Client: What is the target?

Consultant: It is a RanBP2-type domain-containing protein from Fusarium, possibly just one domain of it.

Target sequence: MAEKKPAPTIKVRDNLLYWKCNQTLQDNSTCGSFNEIKFNQCKDCKSRRGVGDDGTDAYGTKIAKLVSVNNTKGEELWQYNTEE

Client: My starting antibody Fv is: VH: QVQLVQSGAEVKKPGASVKVSCKASGYDFLSSFISWVRQAPGQGIEWMGWINNNRGNTNYAQKVQGRVTMTTDRSTSTAYMDLRSLRSDDTAVYYCARDGVTRIGGAITFHKLAVWGQGTTVTVSS VL: DVVMTQSPLSLPVTLGQPASISCRSSQSLLLVLGTNYLNWFQQRPGQSPRRLIYKASNRSSGVPDRFSGSGSGTDFTLKISRVEAEDVGFYYCMQDYTPSYTFGGGTKVEIK

Structure prediction before any mutation:
């Protein structure tokens, strides 16, 4: 069974409500904090949202992964798990 | 054991700048953040911003944006807060506090303003 | 900005009696999976603030068990089960739900 994933996109879907910070802390552990999608800095570890962070729905279910960030333009590419 | 020690009191005239230091000891300075807050006489506490001690990136409160610069010197484990174009309503006690989180062996430690410096009084008067 | 409103502003208390301080936020501080991003601080006269409670209900290290925090969403309470003379001072709530922290206006606790 091949997994079908759409192409990465800058679109923030209506159900992409939170992001989970997967940034490695300086002690090599993972942050794990959830943040509203409109904020690009983690409320706990203060890391900017980056490649490898998860996008989630209202229930914390992963629906996307952040795969590219252009810090100069502020553009973020999300890889969604499924088509809309 | 974990300590934040701040520089001494300052008296300034309007329009001047002040630079407050905050020396950390008892933990890995590069593993966390420093937040700066202030408290005017007889008033509540106002958060000013934080700095990532390792990378140097910052987040400033909107009220002081454009007038504040937060920096660190990793060789001395010291954070600095520089406030420019001082006004009389900048008279306050300025505090540094440890911020952020760390995780050791799966156990998370929530540092967010758990350890504070002793405070630095800055008086701005004609 | 998230506005934090405390009540009462002044709380005269009798030694040995319970005390309760309220904090209300202008938006929910409850994150997905149930975490409330609310902290309580004590400031004794002439001292730096001291964190008492984090994540609404967790006592910081060294904080006596007579202090407890409760509440969720927008309404939070700090309770002192039996007030002692050393509990005099100001108490502040703070939200850390947003990247920019905001504090409540404070509550003065004094012995009557």

Where does it sit?

Consultant: Mostly on target loops, around Asp27 and from Phe39 to Lys46, and on strand residues Tyr18, Phe34 and Glu36. Numbering runs sequentially along each chain. All structures and outcomes here come from computational prediction, and real binding may differ.

Client: The opening round swaps VL proline 99 to tryptophan. What happens?

Consultant: It underperforms in silico. In CDR-L3, Pro99 rests against target Phe39, while the variant has no reliable pose. The indole may be too large, or the loop may need proline's rigidity.

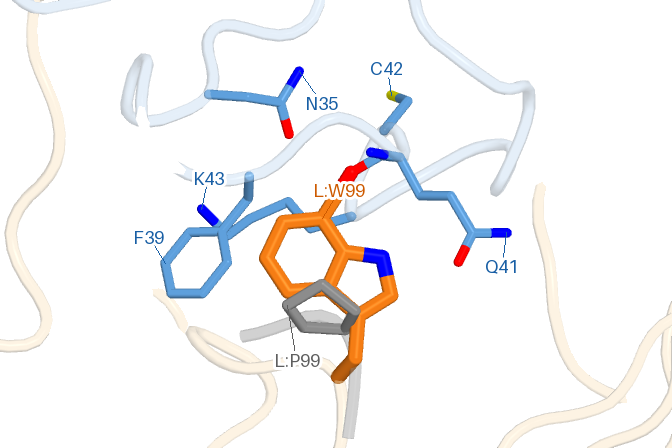
VL proline 99 to tryptophan near target Phe39, Gln41 and Lys43, with the old side chain gray, the new one orange and target residues blue. In every panel, a dashed line is a polar contact in that particular model; a bond that most other predictions lack is treated as absent in the text.

Client: And VH asparagine 59 to serine?

Consultant: The prediction is about level. This CDR-H2 asparagine only grazes target Gln41, so probably contributes little, though the variant's pose is uncertain. The parent sequence stays.

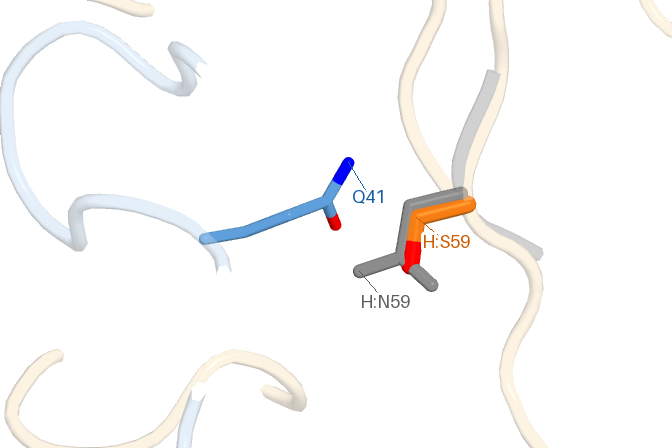
VH asparagine 59 to serine, beside target Gln41.

Client: What about VL aspartate 96 to glutamine?

Consultant: That is a predicted loss. Asp96 in CDR-L3 hardly reaches target Lys43, and the variant cannot be placed with confidence. The negative charge might help near that lysine, but so faint a contact leaves the cause open.

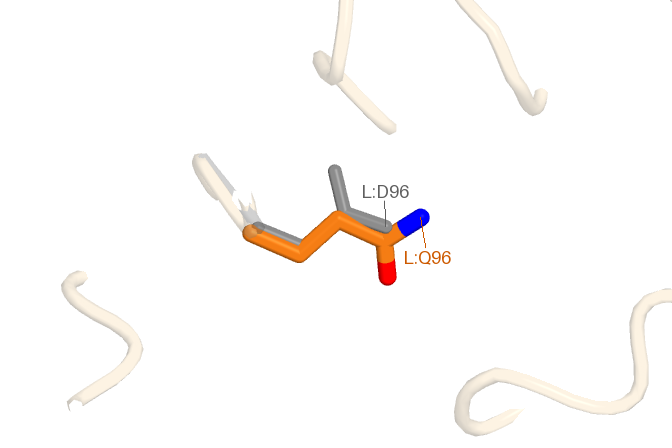
VL aspartate 96 to glutamine, laid onto the earlier pose, with no target residue close enough to draw.

Client: How does VH serine 31 to glycine fare?

Consultant: It makes no real difference in silico. Either residue at this CDR-H1 position just brushes target Gln26, suggesting the hydroxyl is dispensable.

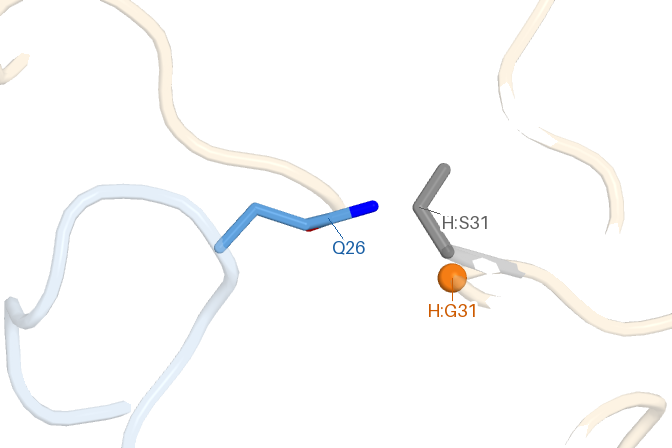
VH serine 31 to glycine, beside target Gln26.

Client: Suppose we swap VL proline 99 to serine?

Consultant: A loss is predicted, again without a dependable pose. A small residue underperforms as the large one does, so bulk alone is an unlikely explanation. Proline's ring probably both shapes the loop and suits target Phe39.

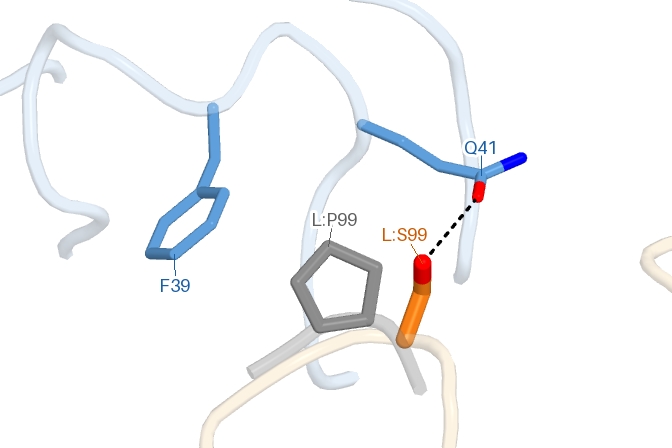
VL proline 99 to serine, with target Phe39 and Gln41.

Client: Next is VL valine 32 to proline.

Consultant: This outperforms in silico and becomes the parent sequence. Valine in CDR-L1 lies against target Tyr18, Phe34 and Tyr59; proline keeps these and adds Gly60. Its compact ring plausibly fits the aromatic patch while stiffening the loop. The gain comes although VH Arg103 stops leaning on target Ser29, and VL Tyr97 on target Lys43.

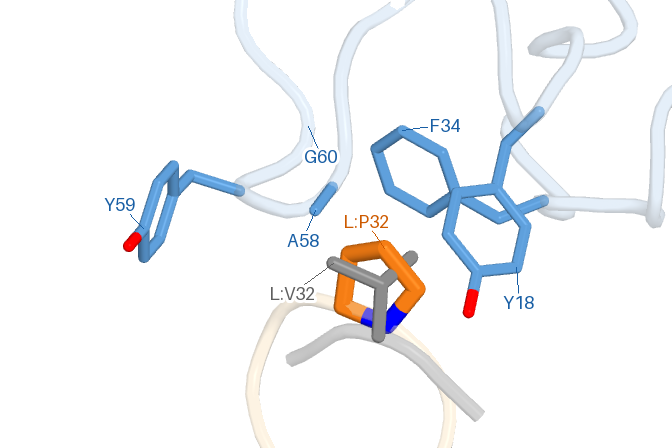
VL valine 32 to proline, among target Tyr18, Phe34, Tyr59 and Gly60.

Client: What does VL tyrosine 37 to phenylalanine do?

Consultant: It brings a predicted loss. This CDR-L1 tyrosine touches target Lys43 and Asp44 and hydrogen-bonds to the aspartate. Phenylalanine retains only Lys43, and the VH Gly105 backbone bond to target Asp27 also goes. The hydroxyl appears to matter as a partner for the carboxylate.

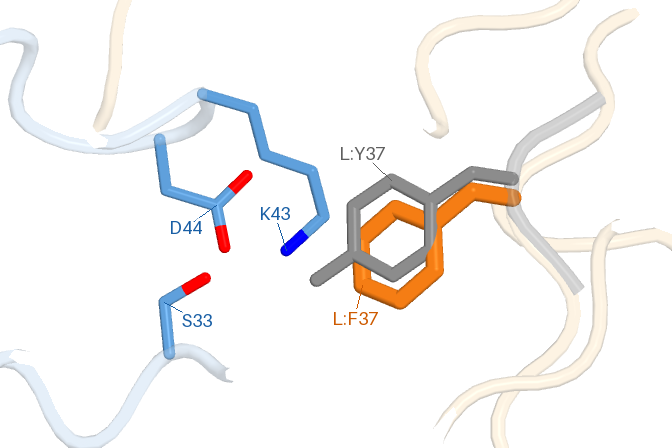
VL tyrosine 37 to phenylalanine, with target Ser33, Lys43 and Asp44.

Client: And VH tryptophan 50 to glutamine?

Consultant: The predicted loss is large. Trp50 in CDR-H2 presses against target Gln41 and Lys46, and without it no convincing pose emerges. A flexible amide presumably cannot replace the broad aromatic face supporting those long side chains.

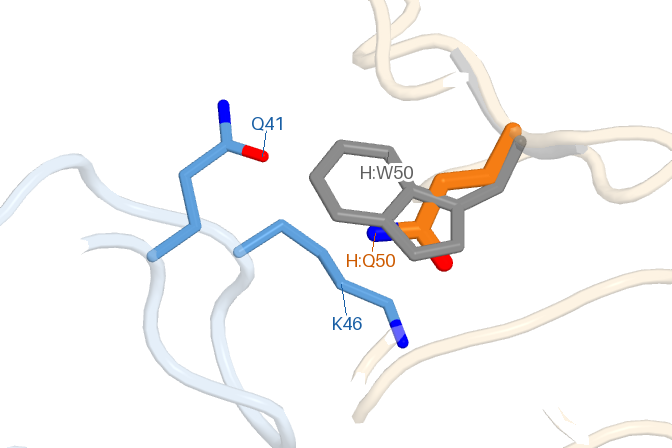
VH tryptophan 50 to glutamine, laid onto the earlier pose, with target Gln41 and Lys46.

Client: How about VH isoleucine 108 to threonine?

Consultant: It gives a predicted gain and joins VL Pro32 in the parent sequence. Neither residue at this CDR-H3 position touches the target consistently, and VH Val101 loses contact with target Cys45, so the contacts do not explain the improvement.

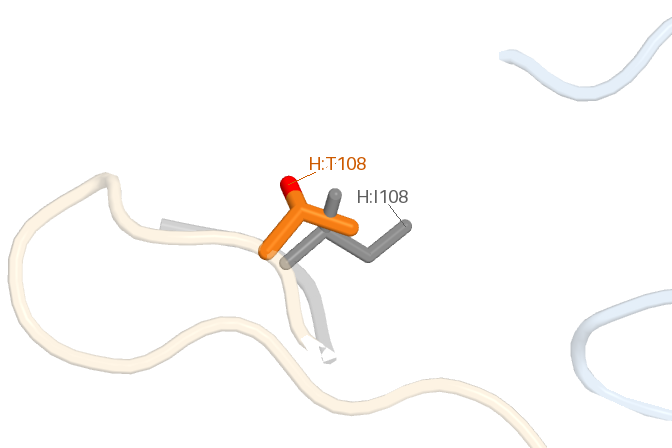
VH isoleucine 108 to threonine, with no target residue close enough to draw.

Client: What follows from VH arginine 103 to glutamate?

Consultant: The variant underperforms in silico. Arg103 in CDR-H3 lies against target Leu25 and Cys31, hydrogen-bonding to the latter's backbone. Glutamate ends up in a different pose, touching target Phe39 and forming a salt bridge with Lys38, but close to the like-charged Glu36. An acid probably suits the original loop poorly, with target Asp27 nearby.

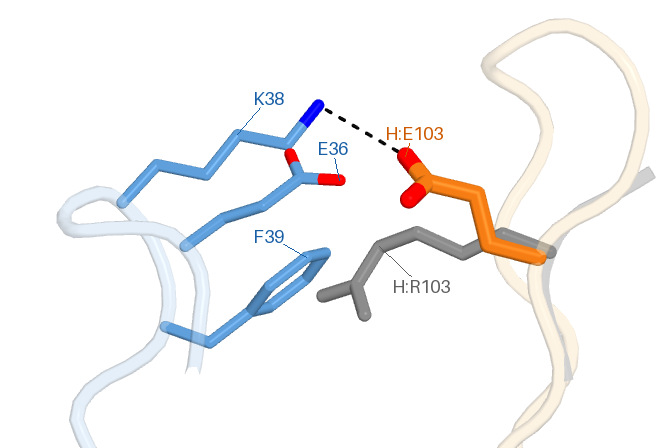
VH arginine 103 to glutamate, with the old binder laid onto the new pose, near target Glu36, Lys38 and Phe39.

Client: Now VH phenylalanine 33 to threonine?

Consultant: A large predicted gain makes this the new parent sequence. The CDR-H1 phenylalanine contacts target Cys45 and Lys46, threonine only Lys46. Meanwhile VH Val101 regains target Cys45 and VH Arg103 settles against target Asp27, though VH Lys112 loses its bond to the target's Lys43 backbone. A small, neutral side chain may leave CDR-H3 room to seat better.

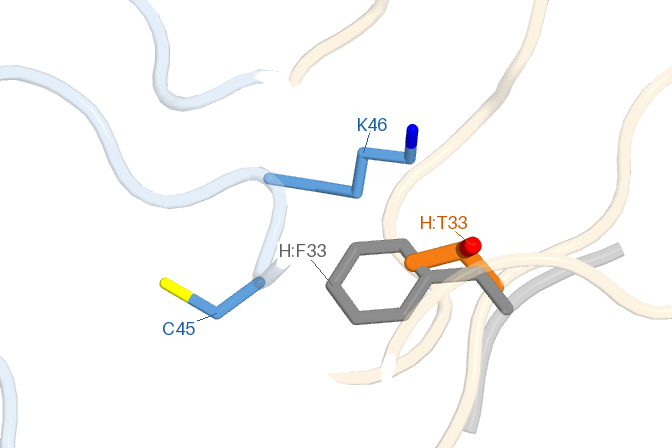
VH phenylalanine 33 to threonine, with target Cys45 and Lys46.

Client: What of VH lysine 112 to tryptophan?

Consultant: It underperforms badly in silico. This CDR-H3 lysine forms a salt bridge with target Asp44, despite sitting near the positive Lys46. Tryptophan touches Asp44 and bonds to its backbone, but offers no charge. VH Arg55 gains a bond to target Gln23, yet VH Val101 loses its backbone bond to target Asp44, VH Asp99 its packing with target Lys46, and VL Pro32 its contact with target Phe34. Lost charge and added bulk may both contribute.

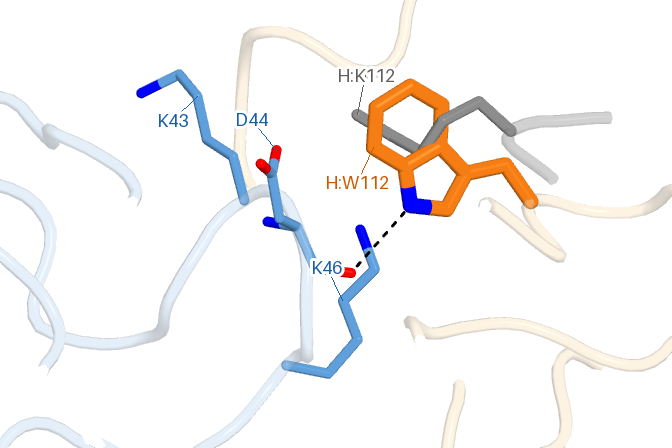
VH lysine 112 to tryptophan, with target Lys43, Asp44 and Lys46.

Client: And VH threonine 33 to glutamate?

Consultant: The model predicts a steep loss. Glutamate still touches target Lys46 but forms no salt bridge, and the backbone bond between VH Val101 and target Asp44 disappears. Like phenylalanine, it may crowd this spot, and it adds negative charge where VH Asp99 already serves the lysine.

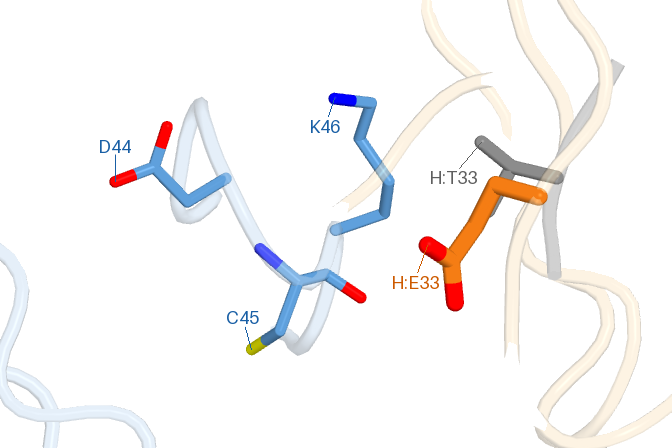
VH threonine 33 to glutamate, with target Asp44, Cys45 and Lys46.

Client: Where does VL leucine 31 to phenylalanine land?

Consultant: Roughly even in silico, so leucine stays. Both residues, in CDR-L1, contact target Tyr18, Phe34 and Lys43. Phenylalanine adds Asn35, and VH Lys112 engages target Lys43 and Asp44 more fully. However, VL Tyr97 loses its hydrogen bonds to target Tyr18 and Glu36, and VH Gly105 its bond to target Asp27. The changes seem to cancel.

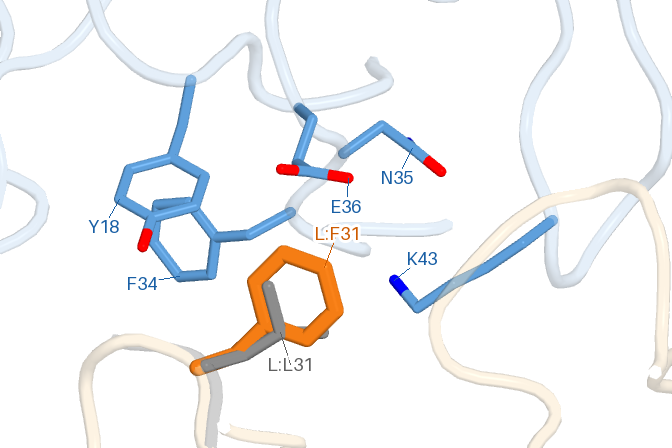
VL leucine 31 to phenylalanine, among target Tyr18, Phe34, Asn35, Glu36 and Lys43.

Client: What about VH serine 31 to leucine?

Consultant: The predicted result is a tie. Leucine makes fuller contact with target Gln26 than serine does, without benefit. With glycine also neutral, this looks like a tolerant edge position.

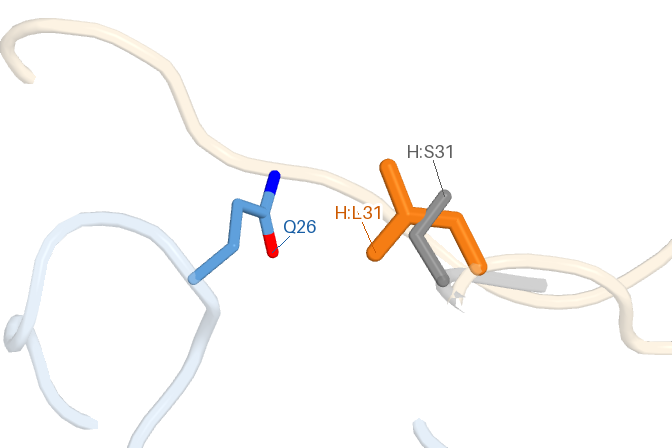
VH serine 31 to leucine, beside target Gln26.

Client: And VH arginine 103 to asparagine?

Consultant: Little changes in silico, and arginine remains. Asparagine keeps the contacts with target Leu25 and Asp27 and the hydrogen bond to Ser29, but drops the bonds to the Thr30 and Cys31 backbone. VH Gly105 also releases target Asp27, while VH Val101 reaches target Leu25 and VL Tyr101 bonds to the target's Lys43 backbone. Positive charge thus seems optional; unlike glutamate, both residues can donate hydrogen bonds.

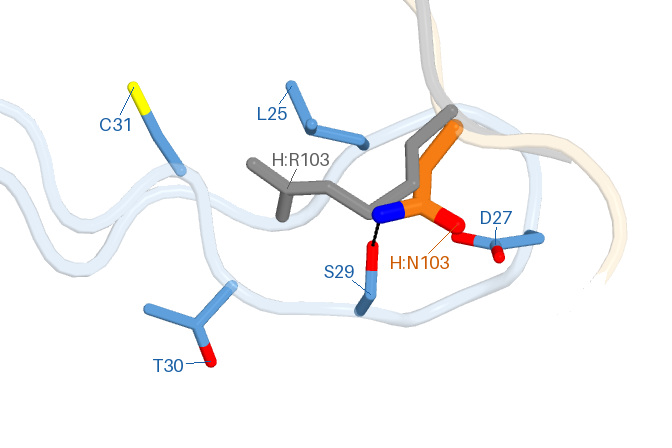
VH arginine 103 to asparagine, with target Leu25, Asp27, Ser29, Thr30 and Cys31.

Client: How does VL proline 99 to aspartate do?

Consultant: It suffers a large predicted loss. Proline here contacts target Phe39 and Lys43; aspartate trades both for a hydrogen bond to Gln41. Bonds form from VH to target Cys45 and Gln23, but VH Asn52 and Thr58 lose theirs to target Lys46 and Gln41, and VH Asp99 no longer nestles against Lys46. As with tryptophan and serine, losing the rigid ring is the likely common cause.

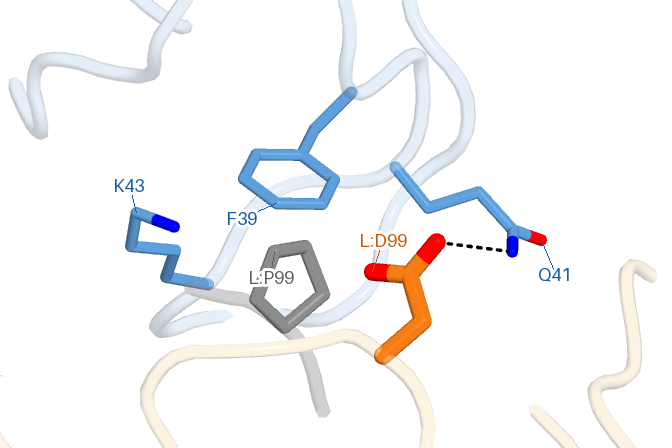
VL proline 99 to aspartate, with target Phe39, Gln41 and Lys43.

Client: Which design is best overall?

Consultant: The one combining VL valine 32 to proline, VH isoleucine 108 to threonine and VH phenylalanine 33 to threonine. It far outperforms the start in silico, with a confidently modelled interface.

Its sequence is: VH: QVQLVQSGAEVKKPGASVKVSCKASGYDFLSSTISWVRQAPGQGIEWMGWINNNRGNTNYAQKVQGRVTMTTDRSTSTAYMDLRSLRSDDTAVYYCARDGVTRIGGATTFHKLAVWGQGTTVTVSS VL: DVVMTQSPLSLPVTLGQPASISCRSSQSLLLPLGTNYLNWFQQRPGQSPRRLIYKASNRSSGVPDRFSGSGSGTDFTLKISRVEAEDVGFYYCMQDYTPSYTFGGGTKVEIK

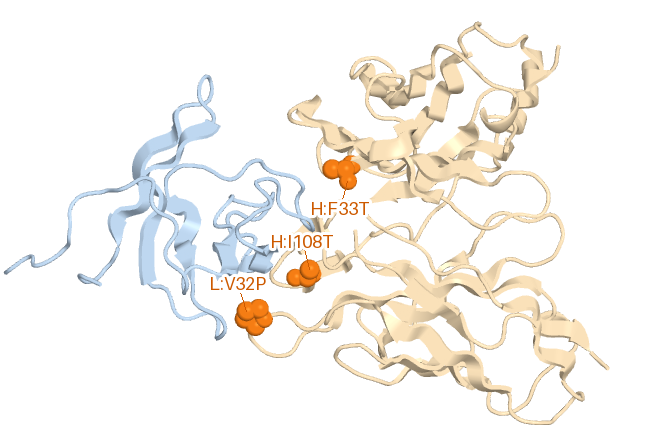
The final complex, target pale blue and binder pale orange, with side chains that differ from the start as orange spheres.

Client: So what does this target want from a binder?

Consultant: The predictions favor surrounding target Lys46 with aromatic VH Trp50, acidic VH Asp99, hydrogen-bonding VL Tyr101 and a small, neutral residue at VH 33. Target Asp44 is best served by the positive VH Lys112, the VL Tyr37 hydroxyl and the VH Val101 backbone.

On the target's aromatic side, they favor proline at VL 32 against Tyr18, Phe34 and Tyr59, a hydrophobic neighbor at VL 31, and proline at VL 99 against Phe39. VH 103 suits a hydrogen-bond donor facing the target's Ser29 loop. Threonine is preferred to isoleucine at VH 108, for unclear reasons, while VH 31 is permissive.

They disfavor acids at VH 33 and 103, bulky aromatics at VH 33 and 112, and giving up VH Trp50, VL Asp96, VL Pro99 or the VL Tyr37 hydroxyl.